Side-chain replacements in a minibinder against GlcG

The target was the GlcG protein from Reichenbachiella: MELKQGIKAINTVIHACIRENKEAIVAVVDPHGELVTFARTDKAALSDIQVAINKGYTAARTQQDTQAFAQKLQANNPEHIRYYDDPRIVSWPGGIPVMDPDRQLIGAIGVSGLSDEDNHTLAQLAVQSLQPEPAQTDKKIQLYS

The starting design was a 63-residue minibinder: SNLLEKGYTFVLLVKGGKFYAYLFAKGKVYEKIFDKEVESDEDDDELIDELEEFAKEVIELVN

Structure prediction before any mutation:
Amino acid sequence: MELKQGIKAINTVIHACIRENKEAIVAVVDPHGELVTFARTDKAALSDIQVAINKGYTAARTQQDTQAFAQKLQANNPEHIRYYDDPRIVSWPGGIPVMDPDRQLIGAIGVSGLSDEDNHTLAQLAVQSLQPEPAQTDKKIQLYS
Amino acid sequence: SNLLEKGYTFVLLVKGGKFYAYLFAKGKVYEKIFDKEVESDEDDDELIDELEEFAKEVIELVN
């Protein structure tokens, strides 16, 4: 994850939150789960800071979105999360890994402060902002929290 | 000793209608404050460009 990409990702989330009058926190991590960029809105809760960072870390470490990770744990055995022996591993939606076109991990995004659905949606928006897409001029999304 | 030499960390805080940008580089913190209204996609892109330029300037300064 390059610094420029991380700056674009955090701004994408923060600007969407400002337009929707919502409070959130976004973290961008490298492939090792180390913080590259971070942003928060004015009234975001302090307790949500580490949650956003941990979601990014978990998505990078497991190479799956944290929603899929949570569903996999529920389908098998929720106690298996303890086998990671890592308090930074979380099973809350809002973490998504970022892959390059060759399907190599370049980092991950973690979002907290809203509902599980909205956190996941904002993380998706950030990942999409890093894709090499043809001109898309409207990045507006609907948030329900 | 403590090493912040893992690279650069960029932090953006929204407070009181302003954007507070911080770049952590080589054990120091650099700040720039942007008093900017972000109401459109063009405003978003302009702020992103300014934040990237701030980061580039600091990186050039510390290297």

All structures and binding outcomes here were predicted computationally, and none was measured.

Trial 1, Leu12Trp/Leu51His, sent computed binding far below that of the starting design. Binder Leu12, in the first strand, had made backbone hydrogen bonds with target Phe38 and Arg40 and rested against Ala39, while Leu51 in the binder's helix had touched target Ile7. The variant could not be placed reliably on the target. Excess bulk at 12 or polarity at 51 may have been responsible.

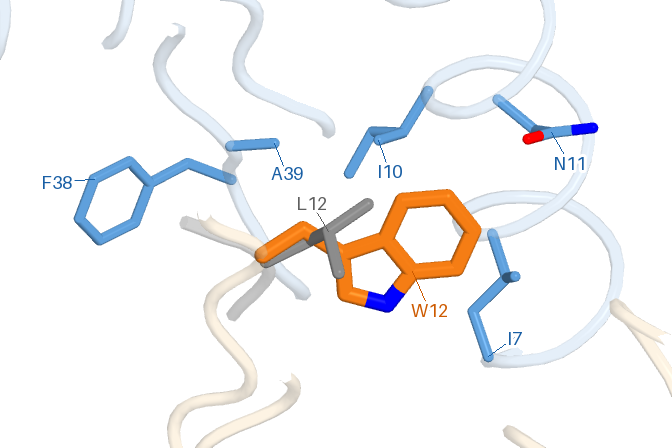
Leu12Trp, with the old side chain in gray, the new one in orange, and target residues including Ile10, Phe38 and Ala39 in blue. Each close-up shows one of several predicted models, with close polar atoms joined by dashes; some don't hold up in repeat predictions, and the text doesn't count them.

In trial 2, Phe10Leu was predicted to impair binding severely. Binder Phe10, also in the first strand, had nestled against target Ile7, Ile10 and Thr37 while its backbone paired with Val36 and Phe38. Leucine gave no dependable complex, suggesting that a smaller hydrophobic side chain could not fill the ring's place.

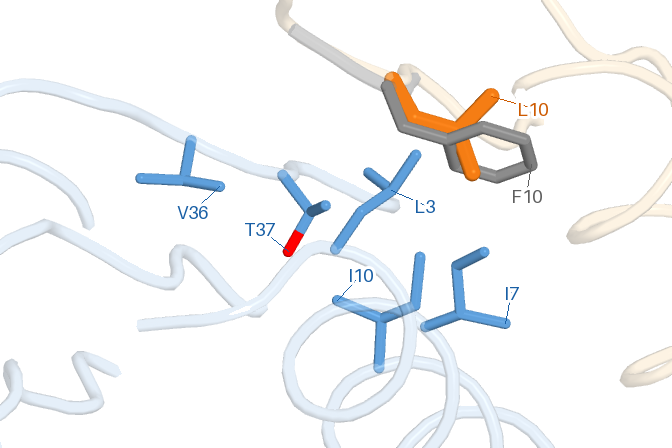
Phe10Leu beside target Ile7, Ile10 and Thr37.

Trial 3, Phe10Trp, also produced a far poorer predicted binder, with no convincing bound arrangement. Tryptophan kept the aromatic character, but its larger ring system probably fitted badly against target Ile7, Ile10 and Thr37.

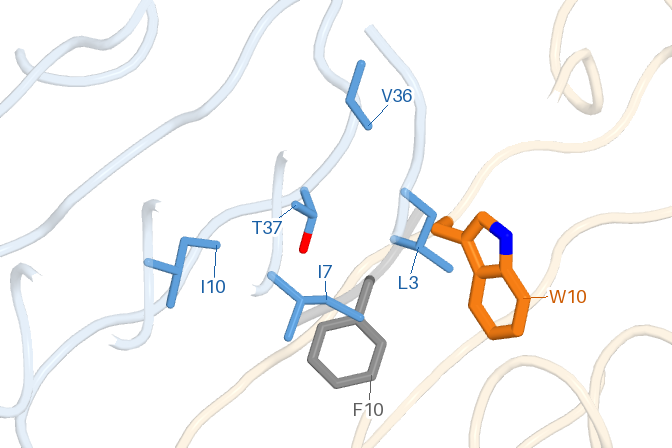
Phe10Trp with target Ile7, Ile10, Val36 and Thr37.

With Leu23Phe in trial 4, computed binding went down. Binder Leu23, in the second strand, had only grazed target Leu3, whereas phenylalanine settled against it. Binder Asp44 also gained a backbone hydrogen bond to target Asn11, and binder Ile48 reached target Lys8. These added contacts did not explain the decline.

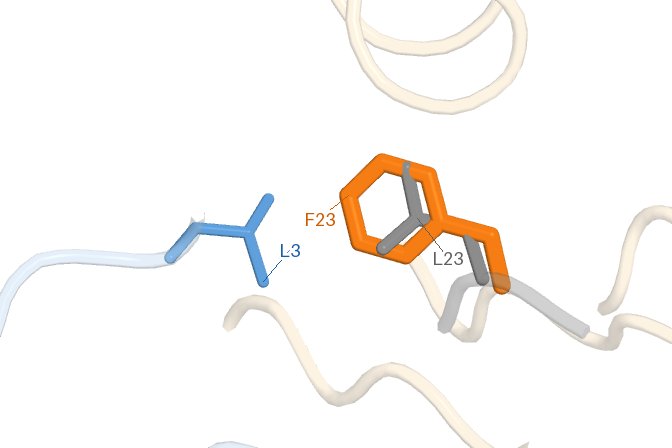
Leu23Phe next to target Leu3.

Trial 5, Leu12Ile/Asp41Tyr, was expected to reduce affinity sharply. Isoleucine put a branch next to the backbone that had paired with target Phe38 and Arg40, and tyrosine removed the charge behind a salt bridge from the binder's helix to target Arg19. Either replacement could have accounted for the absence of a reliable complex.

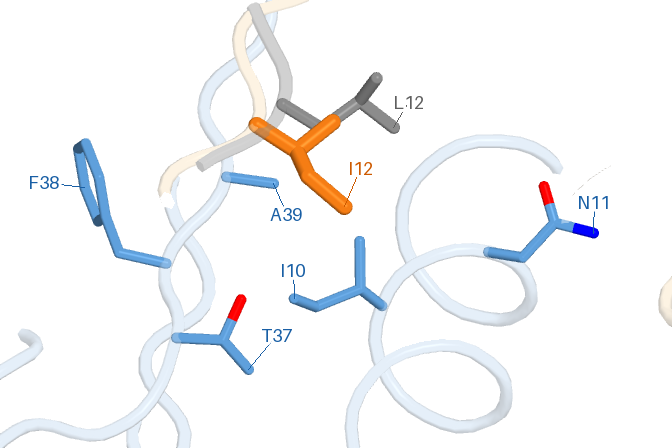
Leu12Ile near target Ile10, Phe38 and Ala39.

Phe10Val/Asp44Gln, in trial 6, lowered computed binding greatly and left the binder's placement uncertain. In the binder's helix, Asp44 had lain against target His15, hydrogen bonded to it, and formed a salt bridge with Arg19, which neutral glutamine could not do. The earlier trials made loss of the Phe10 ring a likely cause, although the two effects were not separated.

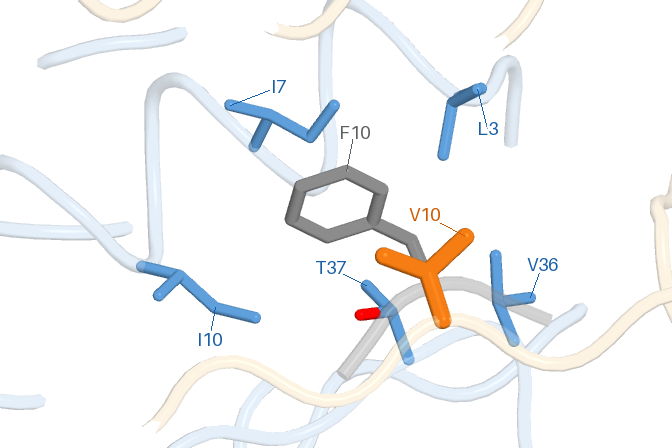
Phe10Val facing target Ile7, Ile10 and Thr37.

Trial 7, Asp44Phe, was predicted to improve binding, and it displaced the starting design as the current lead. Phenylalanine gave up the hydrogen bond and salt bridge but stayed against target His15. Elsewhere, binder Val38 lost touch with target His15, and binder Leu51 and Glu52 with target Ile7. A broad ring apparently suited this face of the target helix well enough to outweigh those losses.

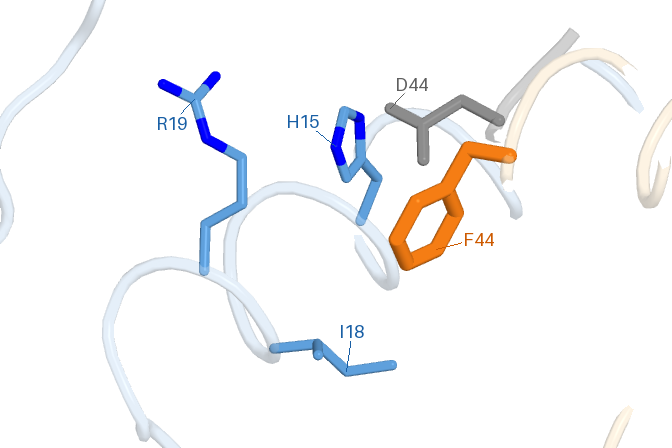
Asp44Phe alongside target His15, Ile18 and Arg19.

In trial 8, Ile59Phe made a much poorer predicted binder than the current lead. Ile59, late in the binder's helix, had just brushed target Leu3, and phenylalanine found no lasting target contact. So small a change in contacts left the size of the drop unexplained.

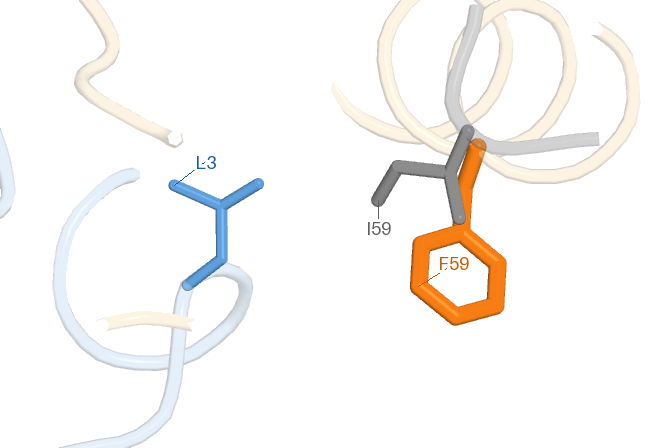
Ile59Phe and target Leu3.

Computed binding fell steeply with Lys15Ile/Gly16Ile in trial 9. Binder Lys15, ending the first strand, had marginal contact with target Asp42, and Gly16 in the following loop had made a backbone hydrogen bond to that same residue. No trustworthy complex emerged. Two branched, nonpolar side chains may have strained the turn or made poor neighbors for the aspartate.

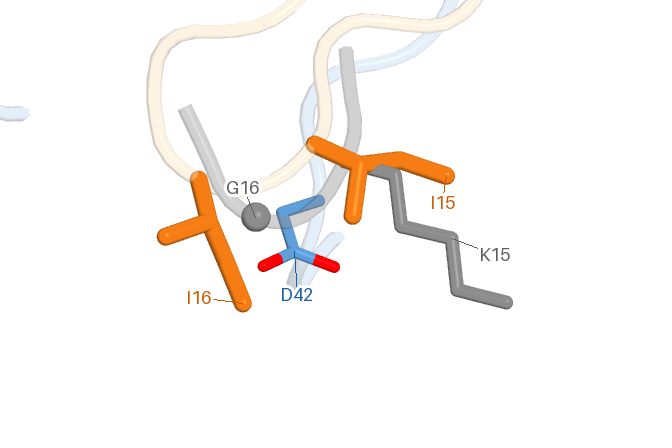
Lys15Ile/Gly16Ile near target Asp42.

Trial 10, Leu4Asp/Glu5Ala, was expected to enhance affinity, and both replacements joined Phe44 in the current lead. In this binder loop, Leu4 had leaned on target Glu2, while Glu5 had no persistent partner on the target. Afterward Asp4 had none, and Ala5 lay against target Glu2, Leu3 and Val36. A small, uncharged residue may have let the loop tuck against this partly hydrophobic surface, but neither replacement was tested alone.

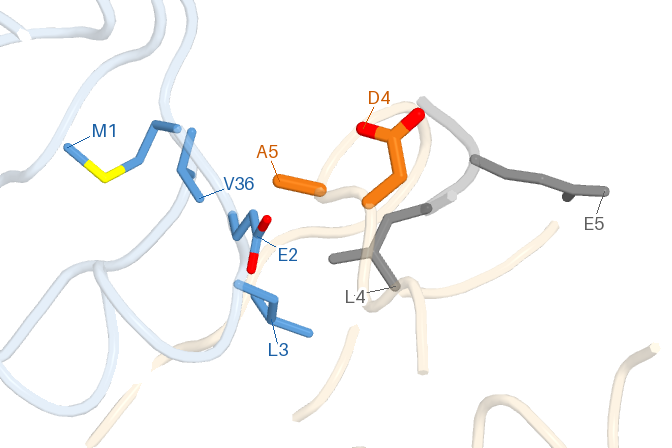
Leu4Asp/Glu5Ala, with the old binder laid onto the new pose, beside target Glu2, Leu3 and Val36.

Val14Arg/Gly16Gln, in trial 11, was predicted to impair binding. Binder position 14 kept its backbone hydrogen bonds with target Arg40 and Asp42, but arginine touched target Ile18 where valine had touched Thr41. Binder Gln16 preserved the backbone bond to target Asp42. The cost may therefore have come from losing valine's compact fit or glycine's flexibility.

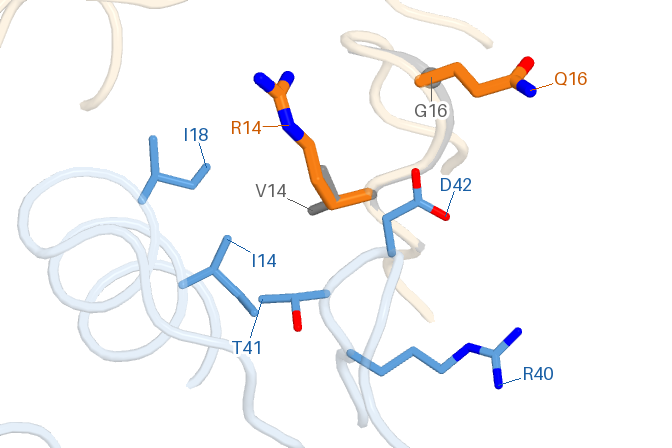
Val14Arg/Gly16Gln among target Ile18, Arg40, Thr41 and Asp42.

Trial 12, Val11Tyr/Gly16Tyr, yielded a poorer predicted binder. In the binder's first strand, Tyr11 kept valine's contact with target Phe38 and added Leu35. Binder Tyr16, however, only skimmed target Asp42, without the backbone hydrogen bond, and binder Val14 shifted from target Thr41 to Ile14. Disturbing this end of the strand plausibly outweighed any benefit at position 11.

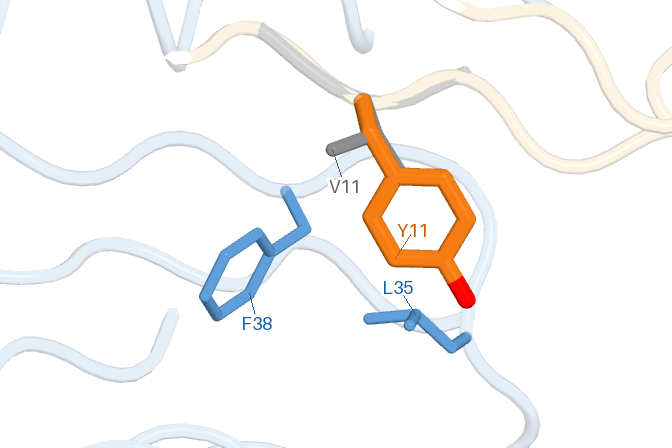
Val11Tyr beside target Leu35 and Phe38.

In trial 13, Leu3Phe/Val14Ser brought computed binding down. Binder loop position 3 kept its backbone hydrogen bond with target Leu3 and gained a contact with target Lys4. Binder Ser14 still paired with target Arg40 and Asp42 but no longer rested on Thr41. That contact had also vanished in the previous two trials, which suggested it mattered, though each involved a second replacement.

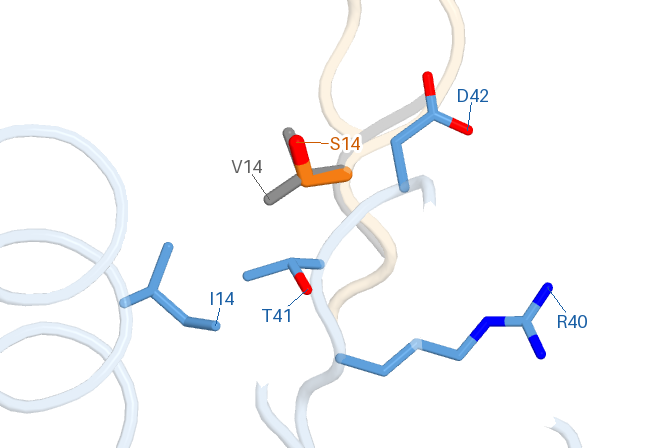
Val14Ser with target Arg40, Thr41 and Asp42.

Trial 14, Phe44Trp/Glu52Ile, gave a better predicted binder, which became the current lead. Binder Phe44 had by then been touching target His15 and Ile18, and tryptophan extended that coverage to Ile14. Further along the binder's helix, Ile52 met target Lys4 and Ile7, as glutamate had. Binder Val14 also reached target Ile18, while binder Asp41 lost a hydrogen bond to target His15. More nonpolar surface against the target's isoleucines was a plausible explanation, to which either replacement could have contributed.

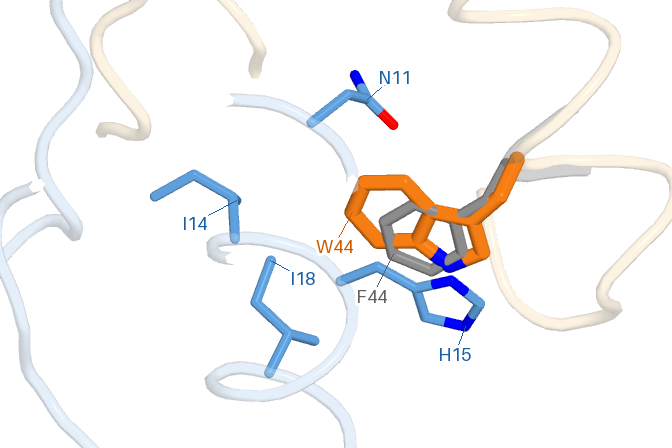
Phe44Trp alongside target Ile14, His15 and Ile18.

Ile52Leu, in trial 15, left computed binding essentially unchanged, so the current lead kept isoleucine. Both side chains lay against target Lys4 and Ile7, suggesting that the exact branching mattered little here.

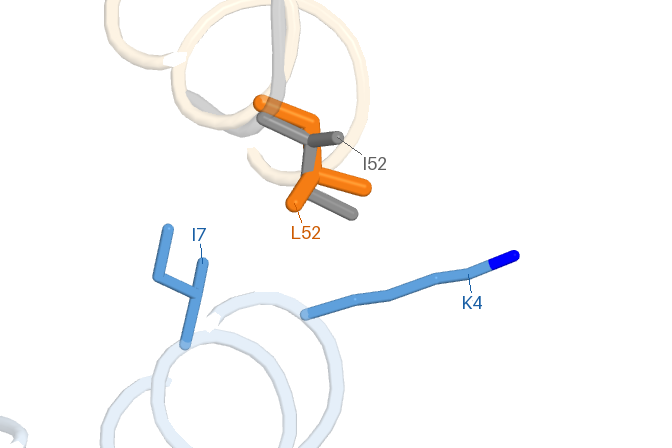
Ile52Leu next to target Lys4 and Ile7.

Trial 16, Leu12Ser/Ile48Leu, made little difference to expected affinity and was not carried forward. Binder Ser12 retained the backbone hydrogen bonds with target Phe38 and Arg40. In the binder's helix, Leu48 kept the contact with target Asn11 and added Ile7 and Lys8. Position 12 seemed to work mainly through its backbone, although a gain at 48 could have masked a loss.

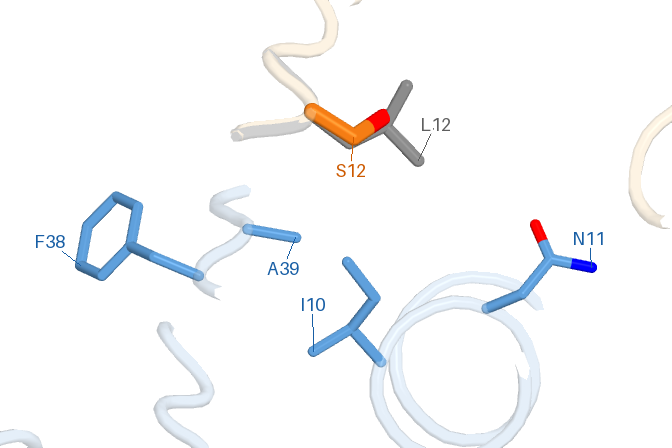
Leu12Ser near target Ile10, Phe38 and Ala39.

The best design overall came from trial 14. It carried Leu4Asp/Glu5Ala/Asp44Trp/Glu52Ile and was a far better predicted binder than the start, with a confidently modelled interface.

Its sequence was: SNLDAKGYTFVLLVKGGKFYAYLFAKGKVYEKIFDKEVESDEDWDELIDELIEFAKEVIELVN

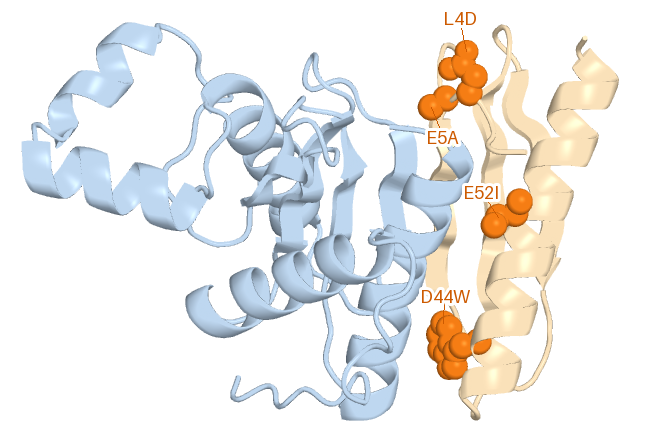
The whole final complex, with the target in pale blue, the binder in pale orange, and side chains that differ from the start as orange spheres.

For this target, the predictions favored a binder strand whose backbone at positions 10, 12 and 14 paired with target Val36, Phe38, Arg40 and Asp42. At binder position 10 they favored phenylalanine, against target Ile7, Ile10 and Thr37, over both smaller and larger side chains. Evidence from paired replacements supported keeping valine at 14 and glycine at 16, and avoiding tryptophan or isoleucine at 12, where leucine or serine was accommodated.

On the binder's helix, the predictions favored an aromatic residue at 44 over target His15. The best combination was tryptophan there, also reaching target Ile14 and Ile18, with isoleucine or leucine at binder position 52 beside target Lys4 and Ile7. In the binder's opening loop, Asp4 and Ala5 were favored as a pair. Phenylalanine was best avoided at binder positions 23 and 59, even where it added contact with the target.